The target is a radical SAM domain protein from Negativicutes.

Target sequence: MSCSQTVNIARILYPVRALGPGNRLGIWLAGCPRRCPGCSNPELWQAQAGQALSQERLQELLRPFLSREDLGGVVVTGGDPFFQADALLPLLAYLDRSVPDILVYTGYTYQQLLHLGKSARACLQHIGVLIDGPYRQEENDGHPLKGSANQQIYFLRPELRPRYEAYLEGPSHPVQNFTMKHGIISVGIHRRDFADAVAQQAKKKGIILHDRP

Starting minibinder sequence: DNIEIAMDGDEKIDFSKPVNRRVSIEGVSGNSVRVYINEVIKKKKFKKAYKLVKKVVKATSSDEFLKRAKKFYKFAKKHRDKDKPAPEEDEQ

Predicted structure:
Amino acid sequence: MSCSQTVNIARILYPVRALGPGNRLGIWLAGCPRRCPGCSNPELWQAQAGQALSQERLQELLRPFLSREDLGGVVVTGGDPFFQADALLPLLAYLDRSVPDILVYTGYTYQQLLHLGKSARACLQHIGVLIDGPYRQEENDGHPLKGSANQQIYFLRPELRPRYEAYLEGPSHPVQNFTMKHGIISVGIHRRDFADAVAQQAKKKGIILHDRP
Amino acid sequence: DNIEIAMDGDEKIDFSKPVNRRVSIEGVSGNSVRVYINEVIKKKKFKKAYKLVKKVVKATSSDEFLKRAKKFYKFAKKHRDKDKPAPEEDEQ
């Protein structure tokens, strides 16, 4: 696949510990074909929420993180990484050269990915663990790694299973928070209606919520 | 660039800047939630406000986050800077 494909990317966080085992490089891609009720990143549904980068430029940005001695894996999420499968493929191939534990979240089912196209199927060869399926907030049951019970975990590289099974013994609704210039990004598996709960507390204290497209 | 890049512990909220004195909440699911913490707080209370926000940031579960955030919101309301208008957020 051509390395000249641009990638719409919104966010890079390190180290992420609430989306799988180890110190993970977290990459949030922009663009999603779905509008799942209760989605934690509706701002990322539009590709324009991120920036289109060449593969070369993106690799330059990722290189310092990928060279860290404490790197334990990668997680790719955001909107839906497979919405840009042609651009996702060279990104995953690049990451795979550096780290064996690549976790990808997608709203497509595994069966849908098998029929999504040649690039999507090729992406699966570079993924260690896939978590598939749309988010359904009614099925959010506090699983440490799945947003909702309908989602499935596929160990596409079976040797990774013991590492993840140890992680799965962890607490319900794990989160990790990153301070940003303009606030906090809370990362992890949030309880049902988390944003509404924070909003309700803010309203009771005289704070007005602001929606951002 | 529109790309947000952060390392754990690299940034801190500067309560002297107006953009950091408002609270807004955006996003749900997709493995992250953005919470803007902007409160109009008296200047002499900035150190305590920062300490409370650090406790929110250190939360490791949704429930812990909500508990610590509640303490921050209560503190922020109590020590609001009356000489500066509260930032108003657009409503849908």
């Amino acid at each position: 696949m051509s390395c000249s494909q641009t990638v719409n990317i919104a966010r890079i966080l390190y180290p992420v510990r609430a989306l799988g085992p180890g110190n993970r490089l977290g990459i949030w891609l922009a663009g999603c074909p779905r509008r799942c009720p209760g989605c934690s990143n509706p701002e990322l549904w539009q590709a324009q929420a991120g920036q289109a980068l060449s593969q070369e430029r993106l690799q330059e940005l990722l290189r310092p993180f990928l060279s860290r001695e404490d790197l334990g894996g990668v997680v790719v999420t955001g909107g839906d990484p497979f919405f840009q499968a042609d651009a996702l493929l060279p990104l995953l191939a690049y990451l795979d050269r550096s780290v064996p534990d690549i976790l990808v979240y997608t709203g497509y089912t595994y069966q849908q990915l098998l029929h999504l196209g040649k690039s999507a199927r090729a992406c699966l060869q570079h993924i260690g663990v896939l978590i598939d399926g749309p988010y359904r907030q009614e099925e959010n049951d506090g699983h440490p790694l799945k947003g909702s019970a309908n989602q499935q975990i596929y160990f596409l590289r079976p040797e990774l299973r013991p590492r993840y099974e140890a992680y799965l013994e962890g607490p319900s609704h794990p989160v990790q928070n990153f301070t940003m210039k303009h606030g906090i990004i809370s990362v992890g598996i949030h309880r049902r209606d988390f944003a509404d709960a924070v909003a309700q507390q803010a309203k009771k204290k005289g704070i007005i919520l602001h929606d951002r497209p | 660039d529109n790309i947000e890049i952060a390392m754990d512990g690299d940034e801190k909220i500067d309560f002297s800047k107006p953009v950091n004195r408002r609270v807004s909440i955006e996003g749900v699911s997709g493995n992250s939630v953005r919470v803007y913490i902007n409160e109009v707080i008296k200047k002499k209370k900035f150190k305590k406000a920062y300490k409370l926000v650090k406790k929110v940031v250190k939360a490791t579960s949704s429930d812990e986050f909500l508990k610590r955030a509640k303490k921050f919101y209560k503190f922020a309301k109590k020590h609001r800077d009356k000489d500066k208008p509260a930032p108003e957020e657009d409503e849908q």

All structures and outcomes here were predicted by computer, not measured in an experiment.

The first design carried N31→A/L66→P. Binder N31 lay against target L19 and Y105 and hydrogen-bonded to S40, T77 and G188, while binder L66 rested on target F194, A197 and V198. In silico, the pair sharply lowered affinity relative to the start. No reliable binding pose emerged. Proline may have disrupted the binder's second helix, and alanine could not supply a side-chain hydrogen bond, but the two effects were not separated.

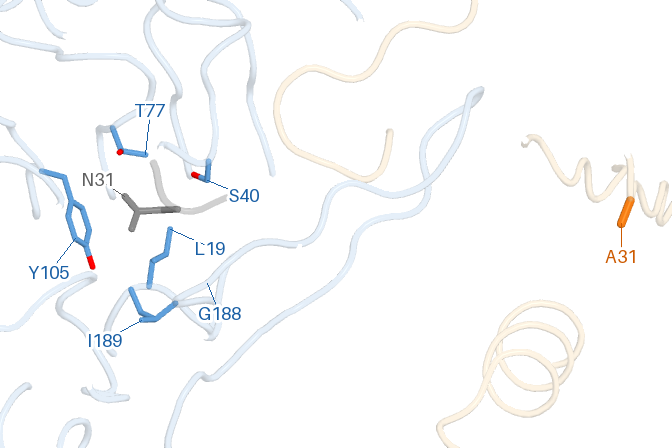
N31→A overlaid on the earlier pose near target L19, T77 and Y105, with the old side chain gray, the new one orange and target residues blue. Throughout, dashed lines are the polar contacts of just the one model drawn; a bond that most other predictions lack is treated as absent in the text.

Next came S32→E/A59→I. Binder S32, in the third strand, touched target V187 and hydrogen-bonded to R11, S40 and N41; the backbone of binder A59 bonded to target N177. The takeaway was that predicted binding deteriorated greatly. The binder could not be placed with confidence, perhaps because one or both sites lacked room for a larger side chain.

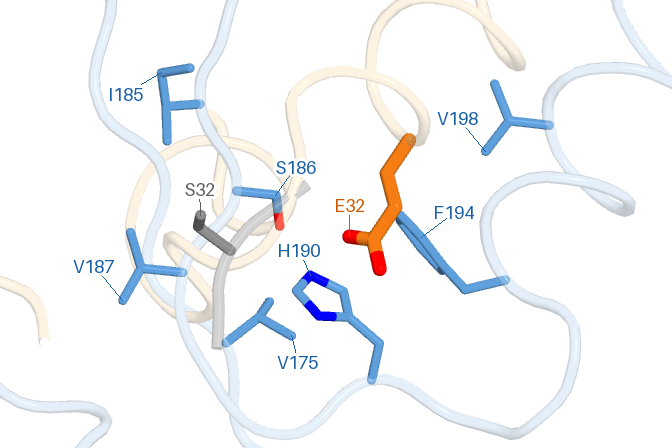
S32→E overlaid on the earlier pose, with target I185, S186 and V187.

V28→G/S61→D changed two binder loops. V28 made a backbone hydrogen bond to target S40, and S61 grazed target H173 and V175. For this binder, the pair was predicted to hinder binding severely. The pose became uncertain, and the sparse original contacts did not explain why, although glycine may have loosened its loop.

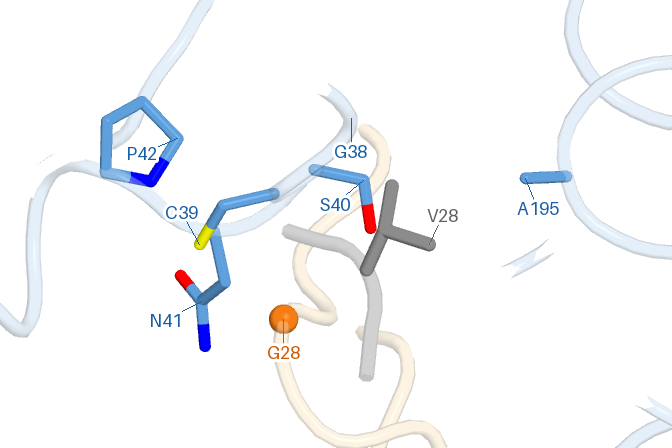
V28→G with target C39, S40 and N41.

In Y36→E/V57→Y, the binder's tyrosine had leaned on target H182, and its valine, in the first helix, on target N177 and I184. Against the starting design, computed binding was far worse. No dependable complex was found. Either exchanging a ring for a charge or crowding the valine's site could have been responsible.

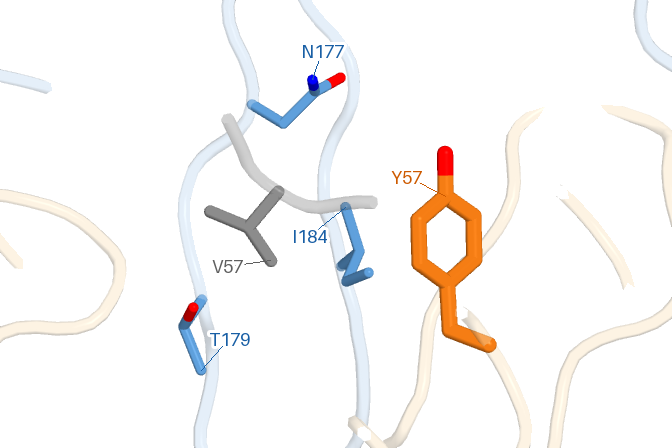
V57→Y overlaid on the earlier pose, with target N177, T179 and I184.

A6→S altered the binder's first strand, where alanine paired its backbone with target I12 and Y14 and touched M180. The substitution enhanced predicted affinity, and this became the best design so far. Serine kept the same contacts, so they did not explain the gain. Nearby, binder M7 reached target P64 and binder D8 formed a salt bridge with target R68, while some other contacts lapsed. The strand may have settled slightly differently.

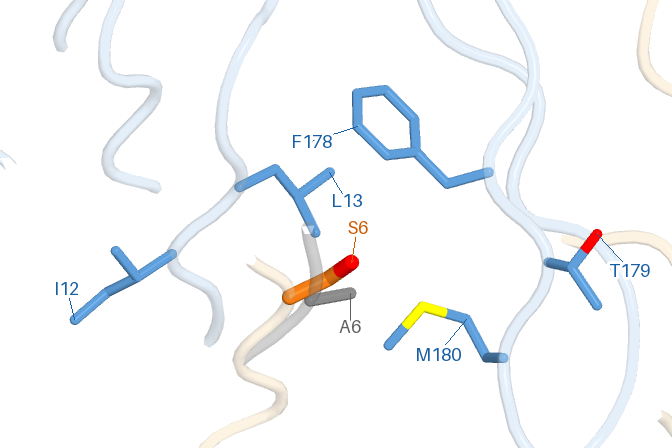
A6→S with target I12, L13 and M180.

S62→A/E89→F was built on that design. Binder S62, in the second helix, touched target R191 and F194 and hydrogen-bonded to the R191 backbone; binder E89 only brushed target H210. In silico, affinity fell steeply. Alanine retained only the F194 contact, and phenylalanine gained nothing. The binder shifted, and its V35 lost backbone pairing with target I184. The serine hydroxyl may have helped position the helix.

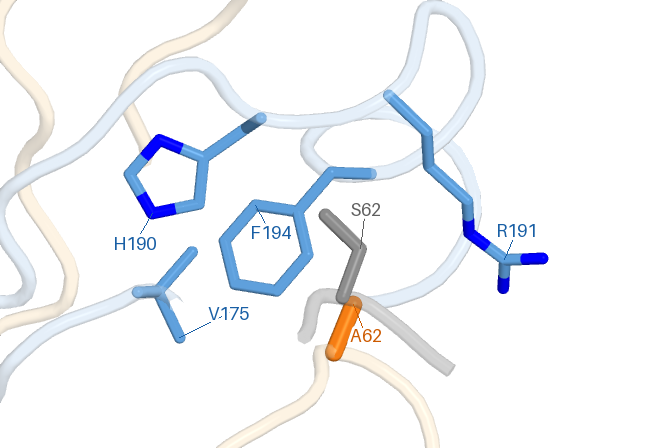
S62→A with target H190, R191 and F194.

E11→Q/S62→D changed the same serine beside target R191, along with a binder loop glutamate that touched target M180. The upshot was a large deterioration in predicted binding, with no trustworthy pose. Both replacements of S62 were consistent with a need for a small hydrogen-bond donor, although neither was tried alone.

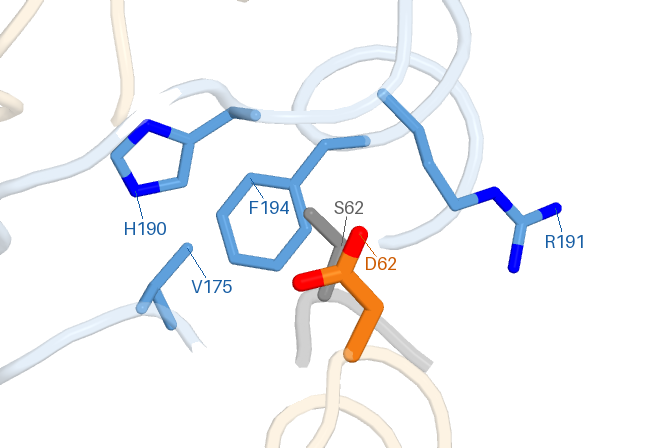
S62→D with target V175, R191 and F194.

S29→M replaced a binder loop serine that lightly touched target C39 and S40. For this binder, the mutation strongly hindered modelled binding. The complex no longer had a well-defined arrangement. Methionine was probably too bulky here: a residue with few contacts does not necessarily have space around it.

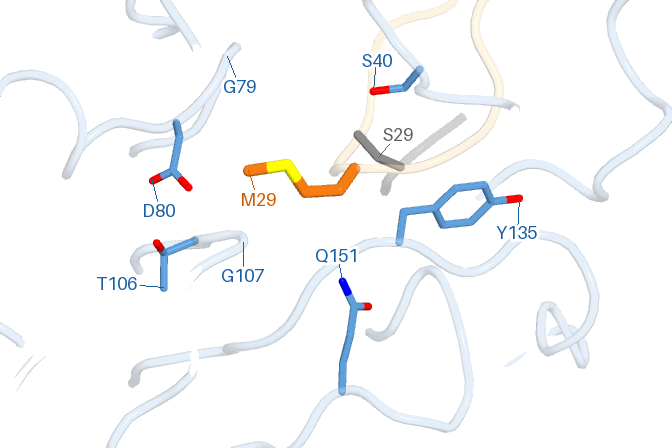
S29→M with target S40, G79 and Y135.

R22→K/V28→P followed. Binder R22 lay against target H210, while binder V28 now only skimmed target G38, C39, S40 and Y135. Compared with the best design so far, predicted binding was better, and both mutations were carried forward with A6→S. Lysine made only slight contact with target L209, proline settled against target G79, and binder E26 gained a salt bridge to target R11. Proline restricts the backbone and may have held the loop in a useful shape. That would fit the earlier loss with flexible glycine, but both designs included a second mutation.

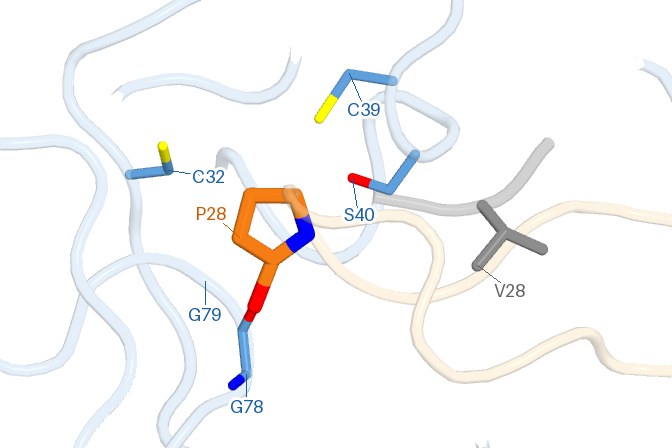
V28→P with target C39, S40 and G79, the old binder overlaid on the new pose.

I3→D/N31→D introduced two negative charges. Binder I3 nestled among target I9, I12, Q51 and L53, and binder N31 contacted target L19, T77 and G188. The substitutions greatly reduced predicted affinity. The pose changed: D3 moved to target K181, D31 moved to target S40, and binder E4 lost its backbone pairing with target A10 and I12. Burying a charge is costly, which may have driven either aspartate from its original site.

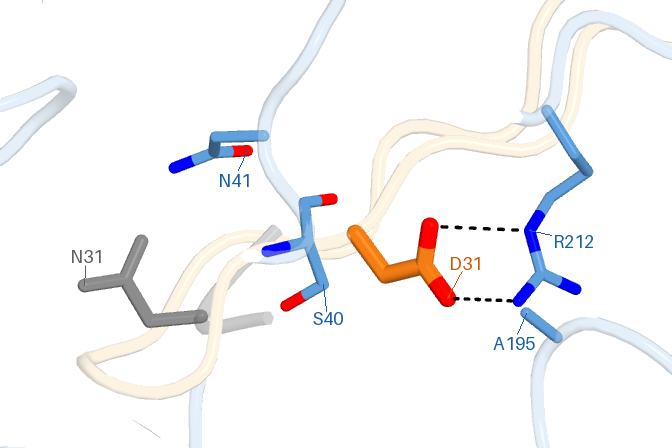
N31→D with target S40 and N41, the old binder overlaid on the new pose.

D1→S changed the binder's first residue, by then in marginal contact with target Q51. In silico, affinity was essentially unaltered, and the mutation was not kept. Serine hydrogen-bonded to the backbone of target Q48 and G50, while binder N2 lost its bond to target Q51. These changes may have cancelled out, or bonds at a mobile chain end may have been worth little.

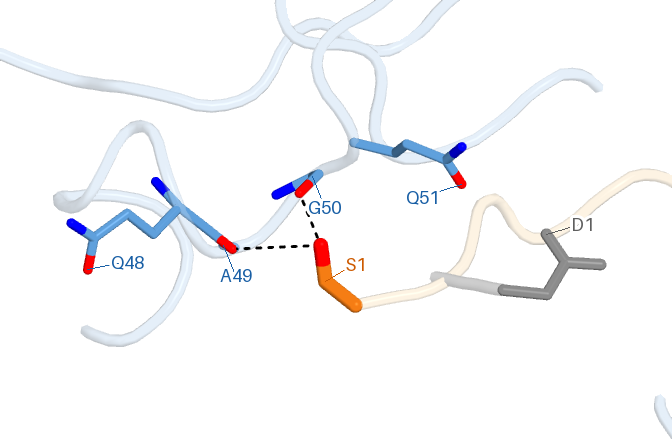
D1→S with target Q48, G50 and Q51, the old binder overlaid on the new pose.

The next design was I37→S/F65→N. Binder I37 paired its backbone with target H182 and touched G183. Binder F65, in the second helix, sat among target N177, I184, F194 and V198. The result was that expected binding deteriorated badly. No convincing pose remained. A small polar asparagine was probably a poor match for that largely hydrophobic patch, although losing the isoleucine could also have mattered.

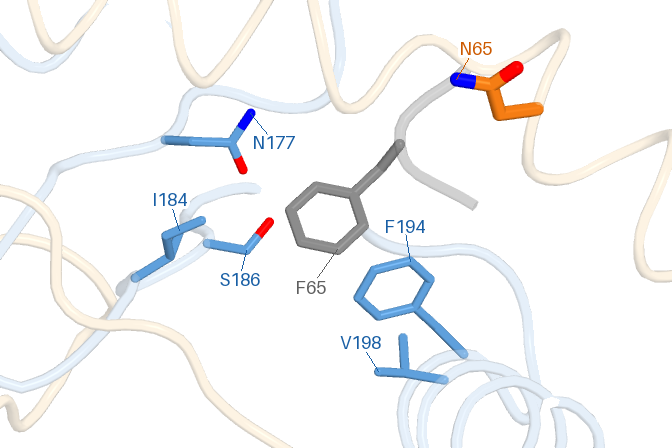
F65→N overlaid on the earlier pose, with target I184, F194 and V198.

K12→I/I37→K changed that isoleucine beside target H182 and G183 again, together with a binder loop lysine that grazed target M180 and K181. For this binder, the pair was computed to hinder binding greatly. Neither new residue held a consistent contact with the target. The binder moved, and its D14 lost backbone pairing with target K181, suggesting a weaker hold on this target loop.

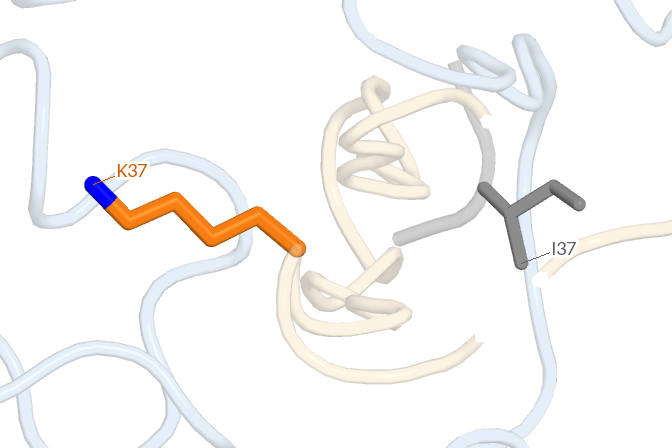
I37→K with the old binder overlaid on the new pose and no target residue near enough to draw.

In E39→R/A59→I, the binder's loop glutamate had rested on target I207, and its alanine had made a backbone bond to target N177. Relative to the best design so far, predicted binding was much worse, and the binder's placement was unresolved. Both designs containing A59→I had now fared poorly, which cast suspicion on the bulky, branched side chain without isolating its effect.

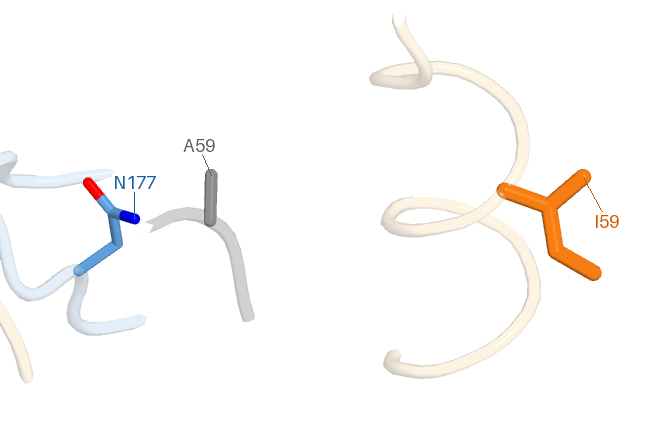
A59→I overlaid on the earlier pose, with target N177.

N20→F/Y73→F came next. Binder N20, in a loop, brushed target H210, and binder Y73, in the second helix, lay along target Q201, A202, K205 and I207. The substitutions were about neutral for predicted affinity and were not retained. F20 pressed against target H210, while F73 kept the tyrosine's partners and added target V198. The ring at position 73 seemed to matter more than its hydroxyl, and the added contacts brought no clear benefit.

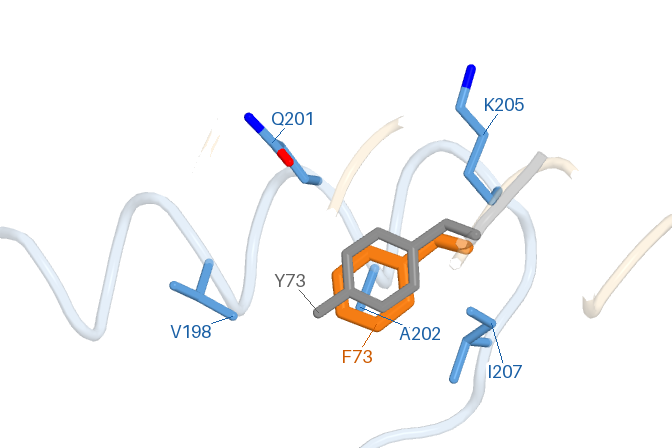
Y73→F with target V198, Q201, K205 and I207.

V23→P/I25→G altered a binder loop and the adjoining second strand. V23 touched target A195 and V198; I25 touched target S40 and A195 and paired its backbone with N41. The takeaway was that predicted binding improved, making this the best design so far. Proline kept the valine's contacts and added target A199. Glycine gave up the side-chain packing but made a further backbone bond to target N41, and binder N20 and K22 gained backbone pairing with target H210. Proline may have steadied the loop while glycine allowed a closer approach, though neither could be credited alone.

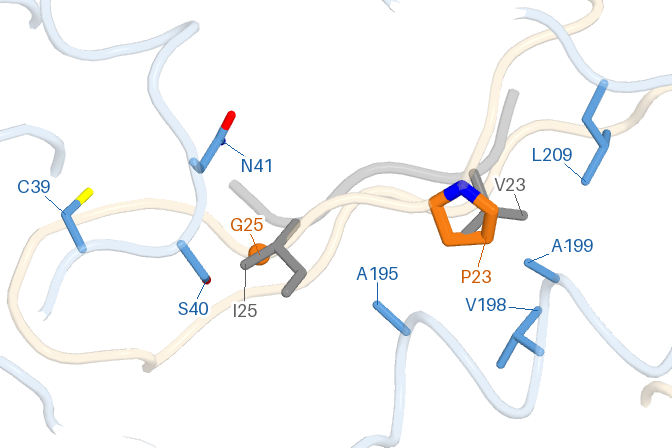
V23→P/I25→G with target N41, A195, V198 and A199.

K17→I/N31→F was made on that background. Binder K17 scarcely reached target H182, and binder N31 still touched target L19 and bonded to T77 and G188. In silico, the pair lowered affinity by a wide margin. I17 had no stable target contact. F31 kept the G188 backbone pairing and lay against target L19, Y105, G147 and I189, but the T77 bond disappeared, as did the pairing of binder N20 and K22 with target H210. Together with the alanine and aspartate designs, this suggested that position 31 suited a neutral, polar side chain, although each had a second mutation.

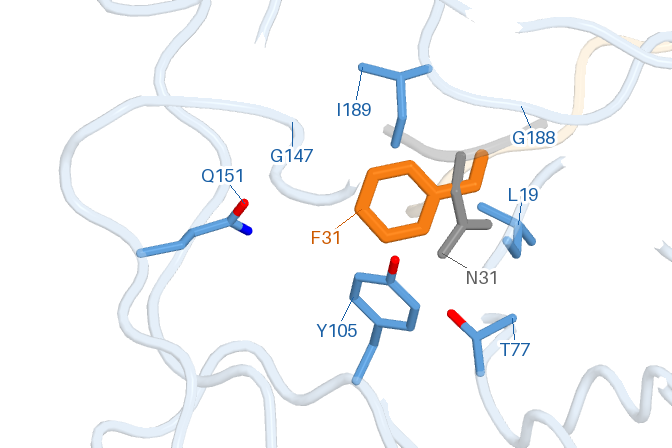
N31→F with target L19, T77, Y105 and G188.

I3→V/I37→N shortened the binder residue lying among target I9, I12, Q51 and L53, and made the one beside target H182 and G183 polar. For this binder, the pair severely hindered predicted binding, leaving no credible pose. Valine was the milder change, and every design with a polar or charged residue at position 37 had suffered. I37→N was therefore the likelier cause, though it was not isolated.

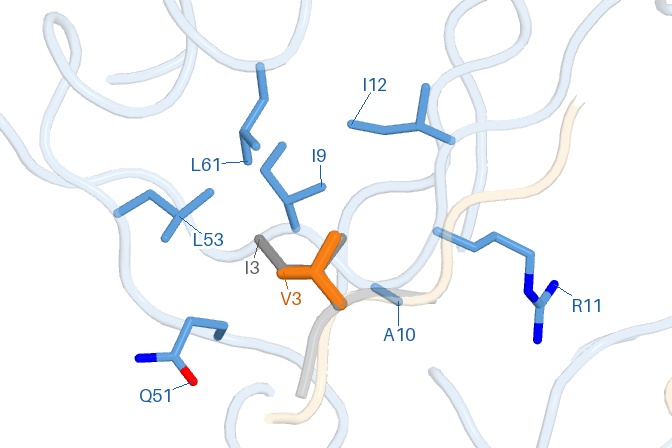
I3→V with target I9, I12, Q51 and L53.

The best design overall carried A6→S/R22→K/V23→P/I25→G/V28→P. It was predicted to bind far better than the start, with a confidently modelled interface.

Final sequence: DNIEISMDGDEKIDFSKPVNRKPSGEGPSGNSVRVYINEVIKKKKFKKAYKLVKKVVKATSSDEFLKRAKKFYKFAKKHRDKDKPAPEEDEQ

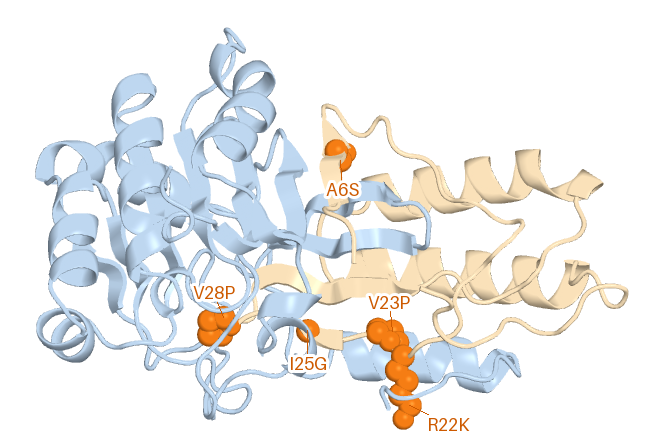
The final complex, with the target pale blue, the binder pale orange and side chains that differ from the start as orange spheres.

For this target, the predictions favored backbone pairing supported by hydrophobic side chains. Binder E4, S6 and D8 paired with target A10, I12 and Y14, while binder N31, V33, V35 and I37 paired with target G188, S186, I184 and H182. Isoleucine appeared to suit binder positions 3 and 37. Large hydrophobic or aromatic residues at binder positions 65, 66 and 73 covered the target helix around F194, V198 and A202, with either tyrosine or phenylalanine apparently acceptable at 73. Salt bridges joined binder E4 and E26 to target R11, binder D8 to target R68, binder K22 to target D211, and binder D63 to target R191.

The predictions also favored compact, neutral polar residues in the binder: serine at 6 and 29, asparagine at 31 facing target T77, and serine at 62 facing the backbone of target R191. Proline at 23 and 28 and glycine at 25 accompanied gains, suggesting that backbone shape mattered in this stretch. The changes to avoid appeared to be added bulk at binder positions 29 and 59, negative charge at 3, polar side chains at 37 and 65, proline within the second helix, and replacement of N31 or S62. Of these preferences, only those at 6 and 29 came from single mutations; the rest were inferred from paired mutations and modelled contacts.